Mutating a minibinder against a BrnT family toxin

A single cysteine, the only one in the sequence, sits on a strand at the binding site of this BrnT family toxin from Pseudomonadota. The binder is a helical miniprotein of 91 residues. All structures and binding outcomes here come from computation, and none has been measured.

Target sequence: MNFTWNDAKRQANLKKHGLDFADASRVFAGHTLTCPDTRFSYGEARFSTVGLLGVEVVVIAHTETEDTMQVISMRKAERHEREYYFASL

Starting binder: SEKKEKLRKAFSKQIAQAKNVKQAKMYAIFFLGEDFSGYDEKILDKAIEKFDKVFEEKDKGKISDEEFYEKMMEVFEELLKDVEEEEKKNQ

Folding the sequences together gives this model.
Amino acid sequence: MNFTWNDAKRQANLKKHGLDFADASRVFAGHTLTCPDTRFSYGEARFSTVGLLGVEVVVIAHTETEDTMQVISMRKAERHEREYYFASL
Amino acid sequence: SEKKEKLRKAFSKQIAQAKNVKQAKMYAIFFLGEDFSGYDEKILDKAIEKFDKVFEEKDKGKISDEEFYEKMMEVFEELLKDVEEEEKKNQ
Repeated sequence: MNFTWNDAKRQANLKKHGLDFADASRVFAGHTLTCPDTRFSYGEARFSTVGLLGVEVVVIAHTETEDTMQVISMRKAERHEREYYFASL
Repeated sequence: SEKKEKLRKAFSKQIAQAKNVKQAKMYAIFFLGEDFSGYDEKILDKAIEKFDKVFEEKDKGKISDEEFYEKMMEVFEELLKDVEEEEKKNQ
């Protein structure tokens, strides 16, 4: 799986959330839960994935093509998302 | 308002994609985490507790698919009302 991103969005996300898109591969190497995101019509499939980065539960917004994943945003999970994630283990 | 209408349409669309109750629960929780962070957690707790009751009714075969979506939207509308009332109290 190849990970890509817009570098300006990577820097903005790092400044805003303290999370680096470059760490997305570590999240996807572990246990994840993925939801499709159908809120907008983009012409490409969009998803939200919850998983672990170290001790932090994070949510990644991304696209997915054949072997490439574009990271759009990364944020810390809210309490109910964390509870759901751990209950799914 | 225009924001609330967008959220209604987005939630309805997202729940319609769920193939079973387990997916619907996951989609609802992640929707709330994305769009309703920062409000009083008691408001979110109330909404999630009510969603859980709807999920249980569907799992027990007490309601149809159509009734399920209607009840999910009813809970979401109550959430929007509670959020609006919280916003008024903080203004």

At the start, binder helix 2 lies across the cysteine, target C35, and reaches target Y84, R75 and R39. Binder helix 1 meets the target loop around T38, while helix 3 faces target R79 and H80. Each design mutates the incumbent, the best binder so far, which is initially the starting sequence.

Q14L+F30D+E34R, when placed in the incumbent, shifts predicted binding very unfavorably. Beforehand, binder Q14 in helix 1 hydrogen bonds to target P36 and T38. In helix 2, F30 rests on target C35, V50 and E81, and E34 pairs with target R75. The mutant cannot be placed reliably. An aspartate near E81 and an arginine facing R75 could both be repelled, but neither is tested alone.

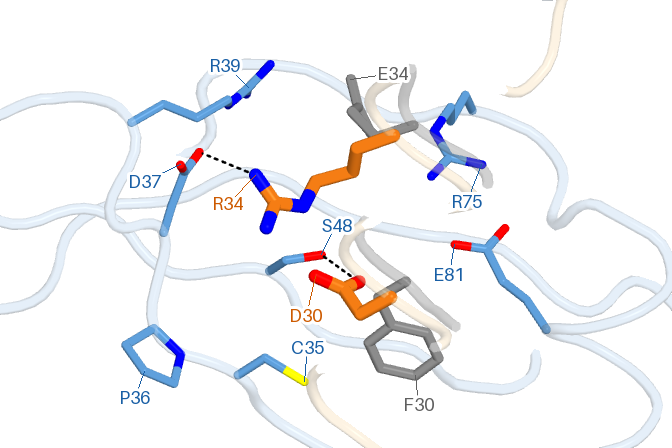
F30D and E34R near target C35, R75 and E81, with old side chains gray, new ones orange and target residues blue. Throughout, dashed lines are the polar contacts of just the one model drawn; the text counts only contacts that most of the models share.

Should the binder carry K22G+M26L+E41D, its affinity is predicted to fall. In helix 2, G22 gains a backbone hydrogen bond to target Y84, and L26 adds target L33 to methionine's contacts with C35 and Y84. In helix 3, however, D41 loses the salt bridge that glutamate makes with target R79. The shorter acid may simply fail to reach, though its share of the loss is unknown.

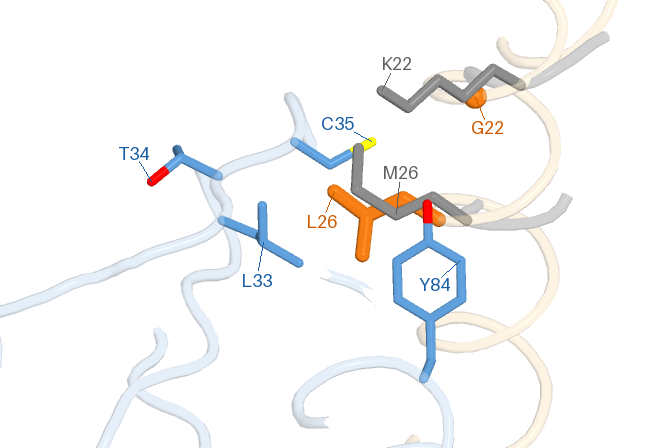
M26L and K22G beside target L33, C35 and Y84.

The computed outcome of S37D for engagement of the target is a loss. This binder loop serine lies against target E78. Aspartate keeps the contact but sets one negative charge beside another, which is the likely cost.

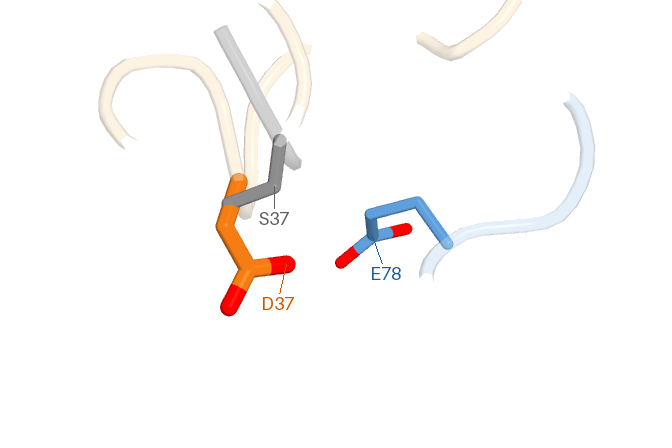
S37D beside target E78.

Next is F30E, and the predicted call is much weaker binding. Glutamate in helix 2 still touches target C35, and it gains a hydrogen bond to target S48 and a salt bridge with R75. It also gives up the ring's contact with target V50 and sits close to the like-charged E81. The new polar bonds apparently cannot pay for putting a charge into a partly nonpolar patch.

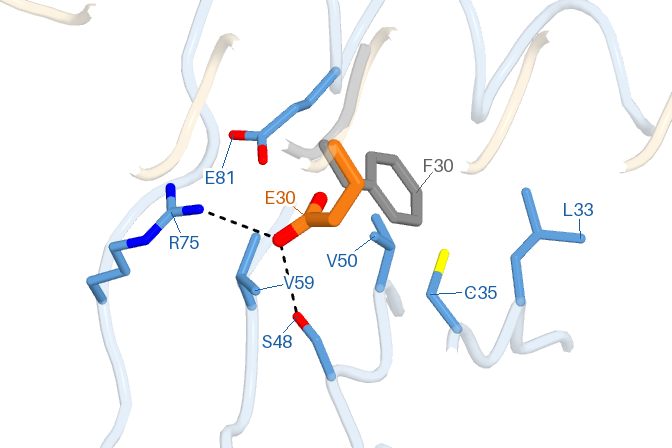
F30E among target C35, S48, V50, R75 and E81.

Swapped into the incumbent, K25Q severely impairs modelled binding. Both side chains lean on target Y84 from helix 2. Elsewhere, binder D45 loses its hydrogen bond to target H80 and binder F30 leaves target E81, while new contacts form with target T34, T38 and R39. These mixed changes do not readily explain so large a drop.

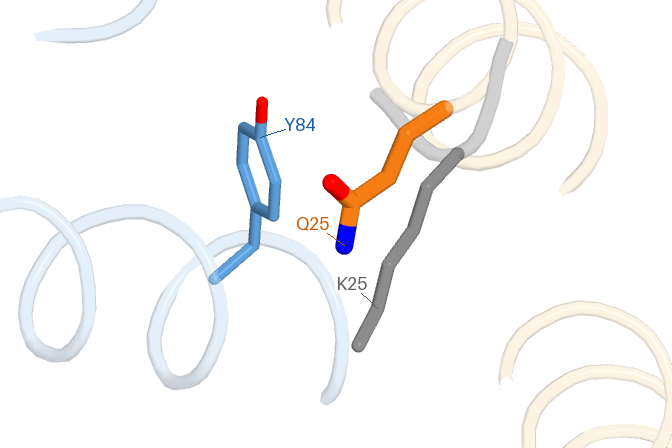
K25Q beside target Y84.

Placing K13H+K22V+I48A in the incumbent moves predicted binding unfavorably. Binder H13 in helix 1 stays against target T38 but lacks lysine's hydrogen bond to its backbone. V22 only grazes target Y84, as lysine does. In helix 3, A48 scarcely reaches target H80, where isoleucine sits firmly, and binder Y27 also loses target P36. Any of these losses could contribute.

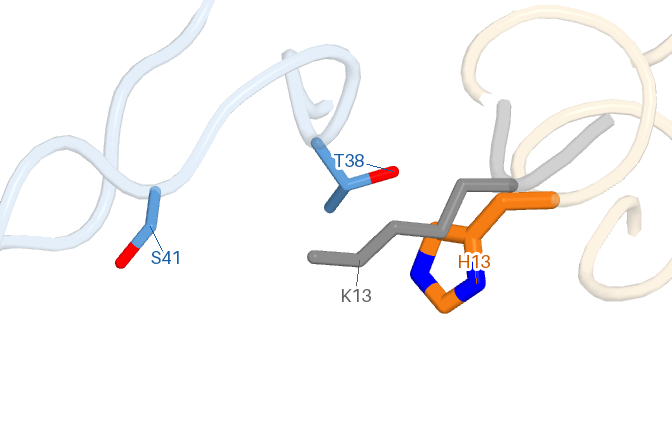
K13H near target T38 and S41.

If the binder carries Q14L+F30M+I48V, its affinity is expected to rise. Binder L14 trades glutamine's hydrogen bonds for packing against target C35, P36 and T38. M30 keeps target C35 and V50, leaves E81 and adds S48 and T49, while V48 still meets target H80. Leucine plausibly suits the nonpolar cysteine and proline, and flexible methionine may follow the strands more closely than a rigid ring. No single mutation can be credited, and all three carry forward in the new incumbent.

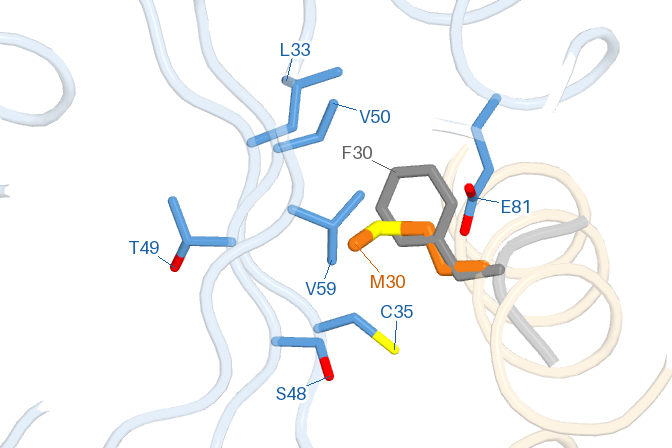
F30M among target C35, S48, T49 and V50.

For F11L, the modelled result is a loss of engagement. Binder F11 in helix 1 has no lasting contact with the target, and leucine merely brushes target T38. The interface offers little explanation, although the ring might help support the binder's own fold.

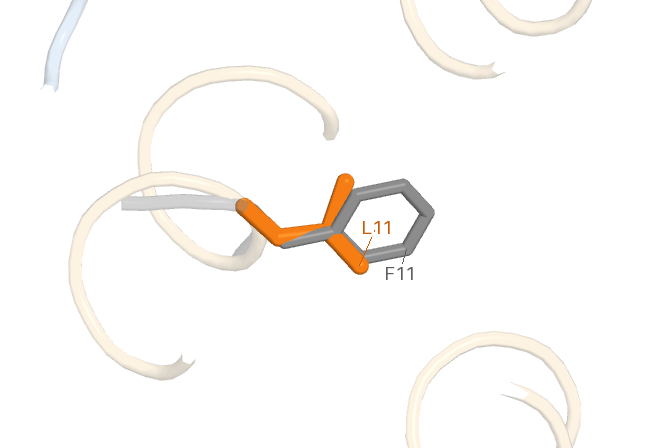
F11L, with no target residue close enough to be drawn.

The prediction for M30G is sharply reduced binding. Binder M30 covers target C35, S48, T49 and V50, whereas glycine makes only glancing contact with target R75 and E81. Binder L14 also slips off target C35 and P36. Removing the side chain probably leaves a gap in the interface, and glycine may loosen helix 2 as well.

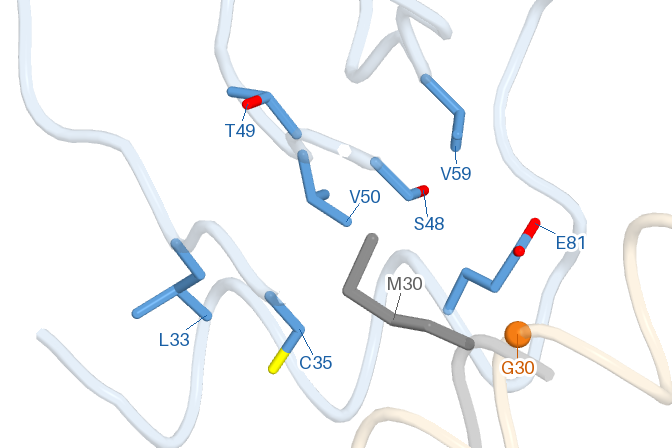
M30G among target C35, S48, T49 and V50.

Introduced into the incumbent, K22D+M26R+I29R greatly impairs predicted binding. Before these helix 2 mutations, binder K22 makes a backbone hydrogen bond to target Y84, M26 lies on target L33 and Y84, and I29 meets target H80 and E81. No dependable arrangement of the complex emerges afterward. Charged groups may be poor replacements for the nonpolar side chains along this face.

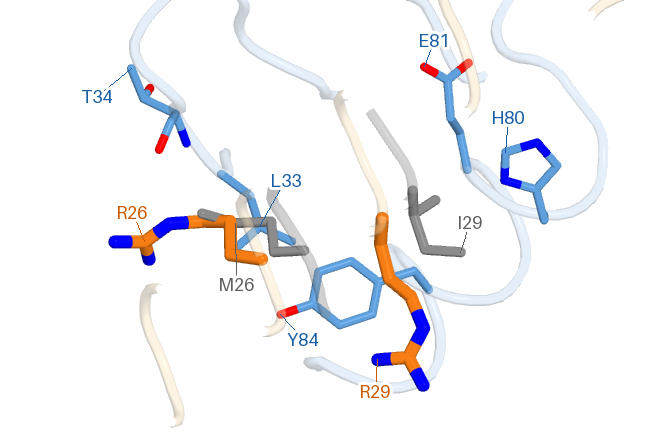
M26R and I29R near target L33, H80, E81 and Y84.

A10Q+E34Y+L44R shifts computed binding far in the unfavorable direction. Binder Q10 in helix 1 keeps alanine's contacts with target T38 and R39. Y34 lies against target R39, V59 and R75 but forfeits glutamate's salt bridge to R75. In helix 3, R44 exchanges leucine's packing on target E78 and H80 for a salt bridge with E78. Binder F31 also lets go of target R39. A weaker hold on the target's arginines is one possible cause.

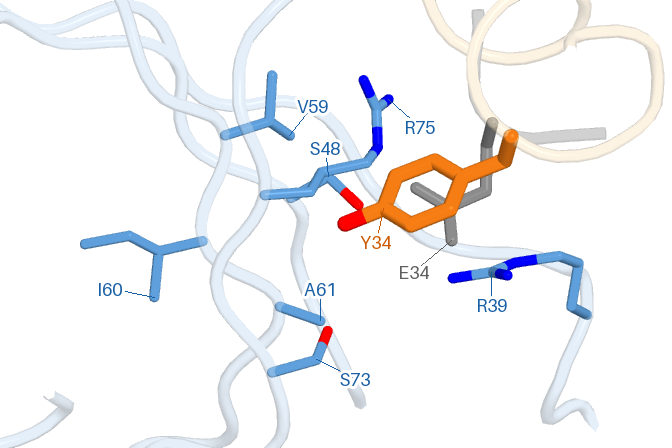
E34Y near target R39, V59 and R75.

Should the binder carry M26Q, its predicted affinity falls steeply. Glutamine retains methionine's contacts with target L33 and Y84 and even adds a hydrogen bond to the backbone of target T34, so lost contacts do not account for the result. A reasonable inference is that stripping water from an amide between a leucine and an aromatic ring costs more than the bond returns.

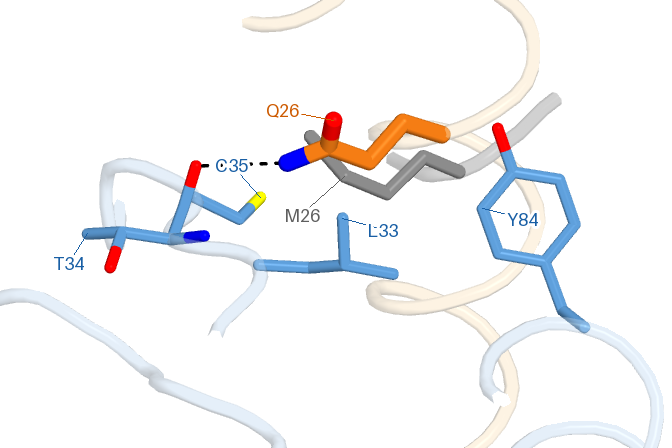
M26Q beside target L33, T34 and Y84.

The outcome of M26F is a predicted improvement in engagement. Phenylalanine keeps methionine's partners, target L33 and Y84, and extends to target T34, C35 and V50. A broad nonpolar ring seems to fill this space between the target's strands and helix more completely, which also fits the poor showing of polar glutamine. F26 carries forward in the new incumbent.

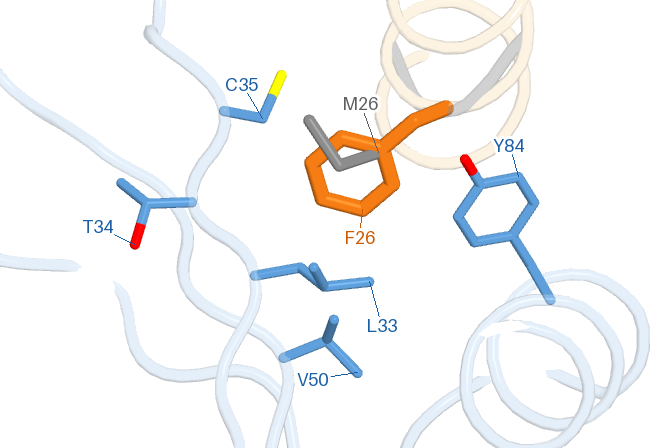
M26F among target L33, T34, C35, V50 and Y84.

On A10G+E34D+V75I, the predicted call is reduced binding. Binder G10 keeps the backbone hydrogen bond to target T38 but loses alanine's contact with R39. D34 preserves the salt bridge to target R75 and adds one to R39 and a hydrogen bond to S48, yet it also approaches the negative target E81. Binder position 75, in helix 4, makes no stable target contact with either side chain. Repulsion, or a more flexible helix 1, may outweigh the gains.

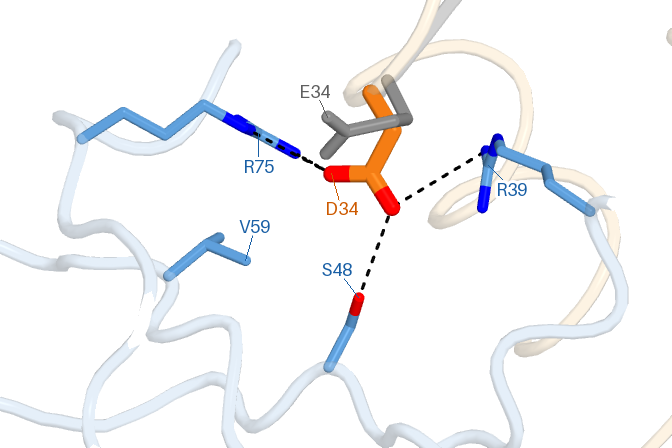
E34D near target R39, S48 and R75.

Swapping in Y27I+I29K+M30R badly impairs modelled binding. In the incumbent, binder Y27 covers target C35 and P36, I29 meets target H80, E81 and Y84, and M30 nestles among target C35, S48, V50, V59 and E81. The mutant's position on the target is too uncertain to assign contacts. A smaller side chain and two new charges probably disrupt the close packing of helix 2.

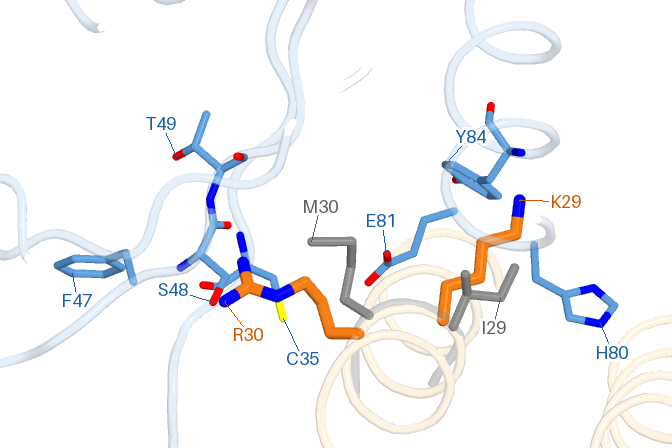
M30R and I29K laid onto the earlier design's pose, near target C35, S48, H80, E81 and Y84.

A10R+L14E+F26L, placed in the incumbent, pushes predicted binding strongly downward. Binder R10 touches target R39, as alanine does, but brings a like charge. E14 hydrogen bonds to target T38 while abandoning leucine's contacts with C35 and P36 and nearing the acidic target D37. L26 loses the ring's reach to target T34 and V50. Charge repulsion and thinner packing could both be responsible, and the incumbent stays.

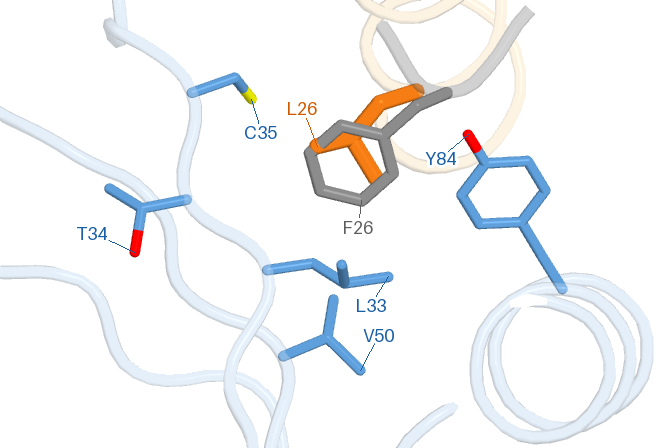
F26L among target L33, T34, C35, V50 and Y84.

The best design overall is the starting binder with Q14L+M26F+F30M+I48V. It is predicted to bind far better than the start, and its interface is modelled with confidence.

Final binder: SEKKEKLRKAFSKLIAQAKNVKQAKFYAIMFLGEDFSGYDEKILDKAVEKFDKVFEEKDKGKISDEEFYEKMMEVFEELLKDVEEEEKKNQ

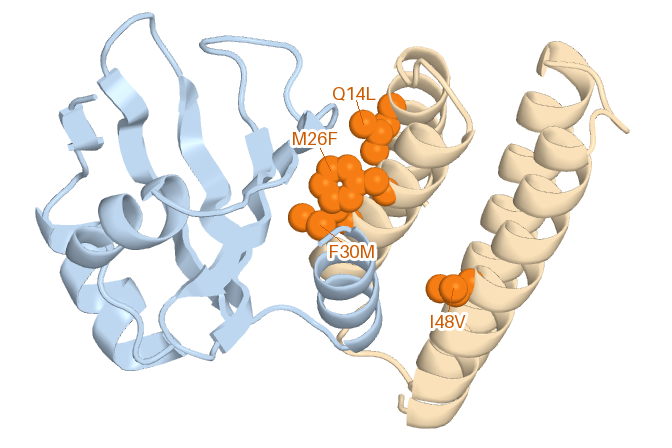
The whole final complex, with the target pale blue, the binder pale orange and the side chains that differ from the start as orange spheres.

The predictions favor a nonpolar center around target C35 and V50. Binder position 26 does best with phenylalanine, the only gain traced to a single mutation. Position 30 calls for a sizeable hydrophobic side chain such as methionine or phenylalanine. Leucine at binder 14, against target P36, and valine at binder 48, against target H80, belong to the best design, though their separate contributions are unknown. Binder Y27 and I29 complete this packed face.

Around that center, the favored binder keeps acids facing the target's arginines: E34 toward R75, D35 toward R39, and E41 and D45 toward R79. It also keeps a small alanine at 10, and the predictions prefer lysine to glutamine at 25 and phenylalanine to leucine at 11, for reasons the contacts leave open. They disfavor charge or glycine at binder 30, a polar side chain at 26, and an acid at 37 beside target E78. At the center of this site, an added hydrogen bond or salt bridge is not predicted to make up for losing a hydrophobic side chain.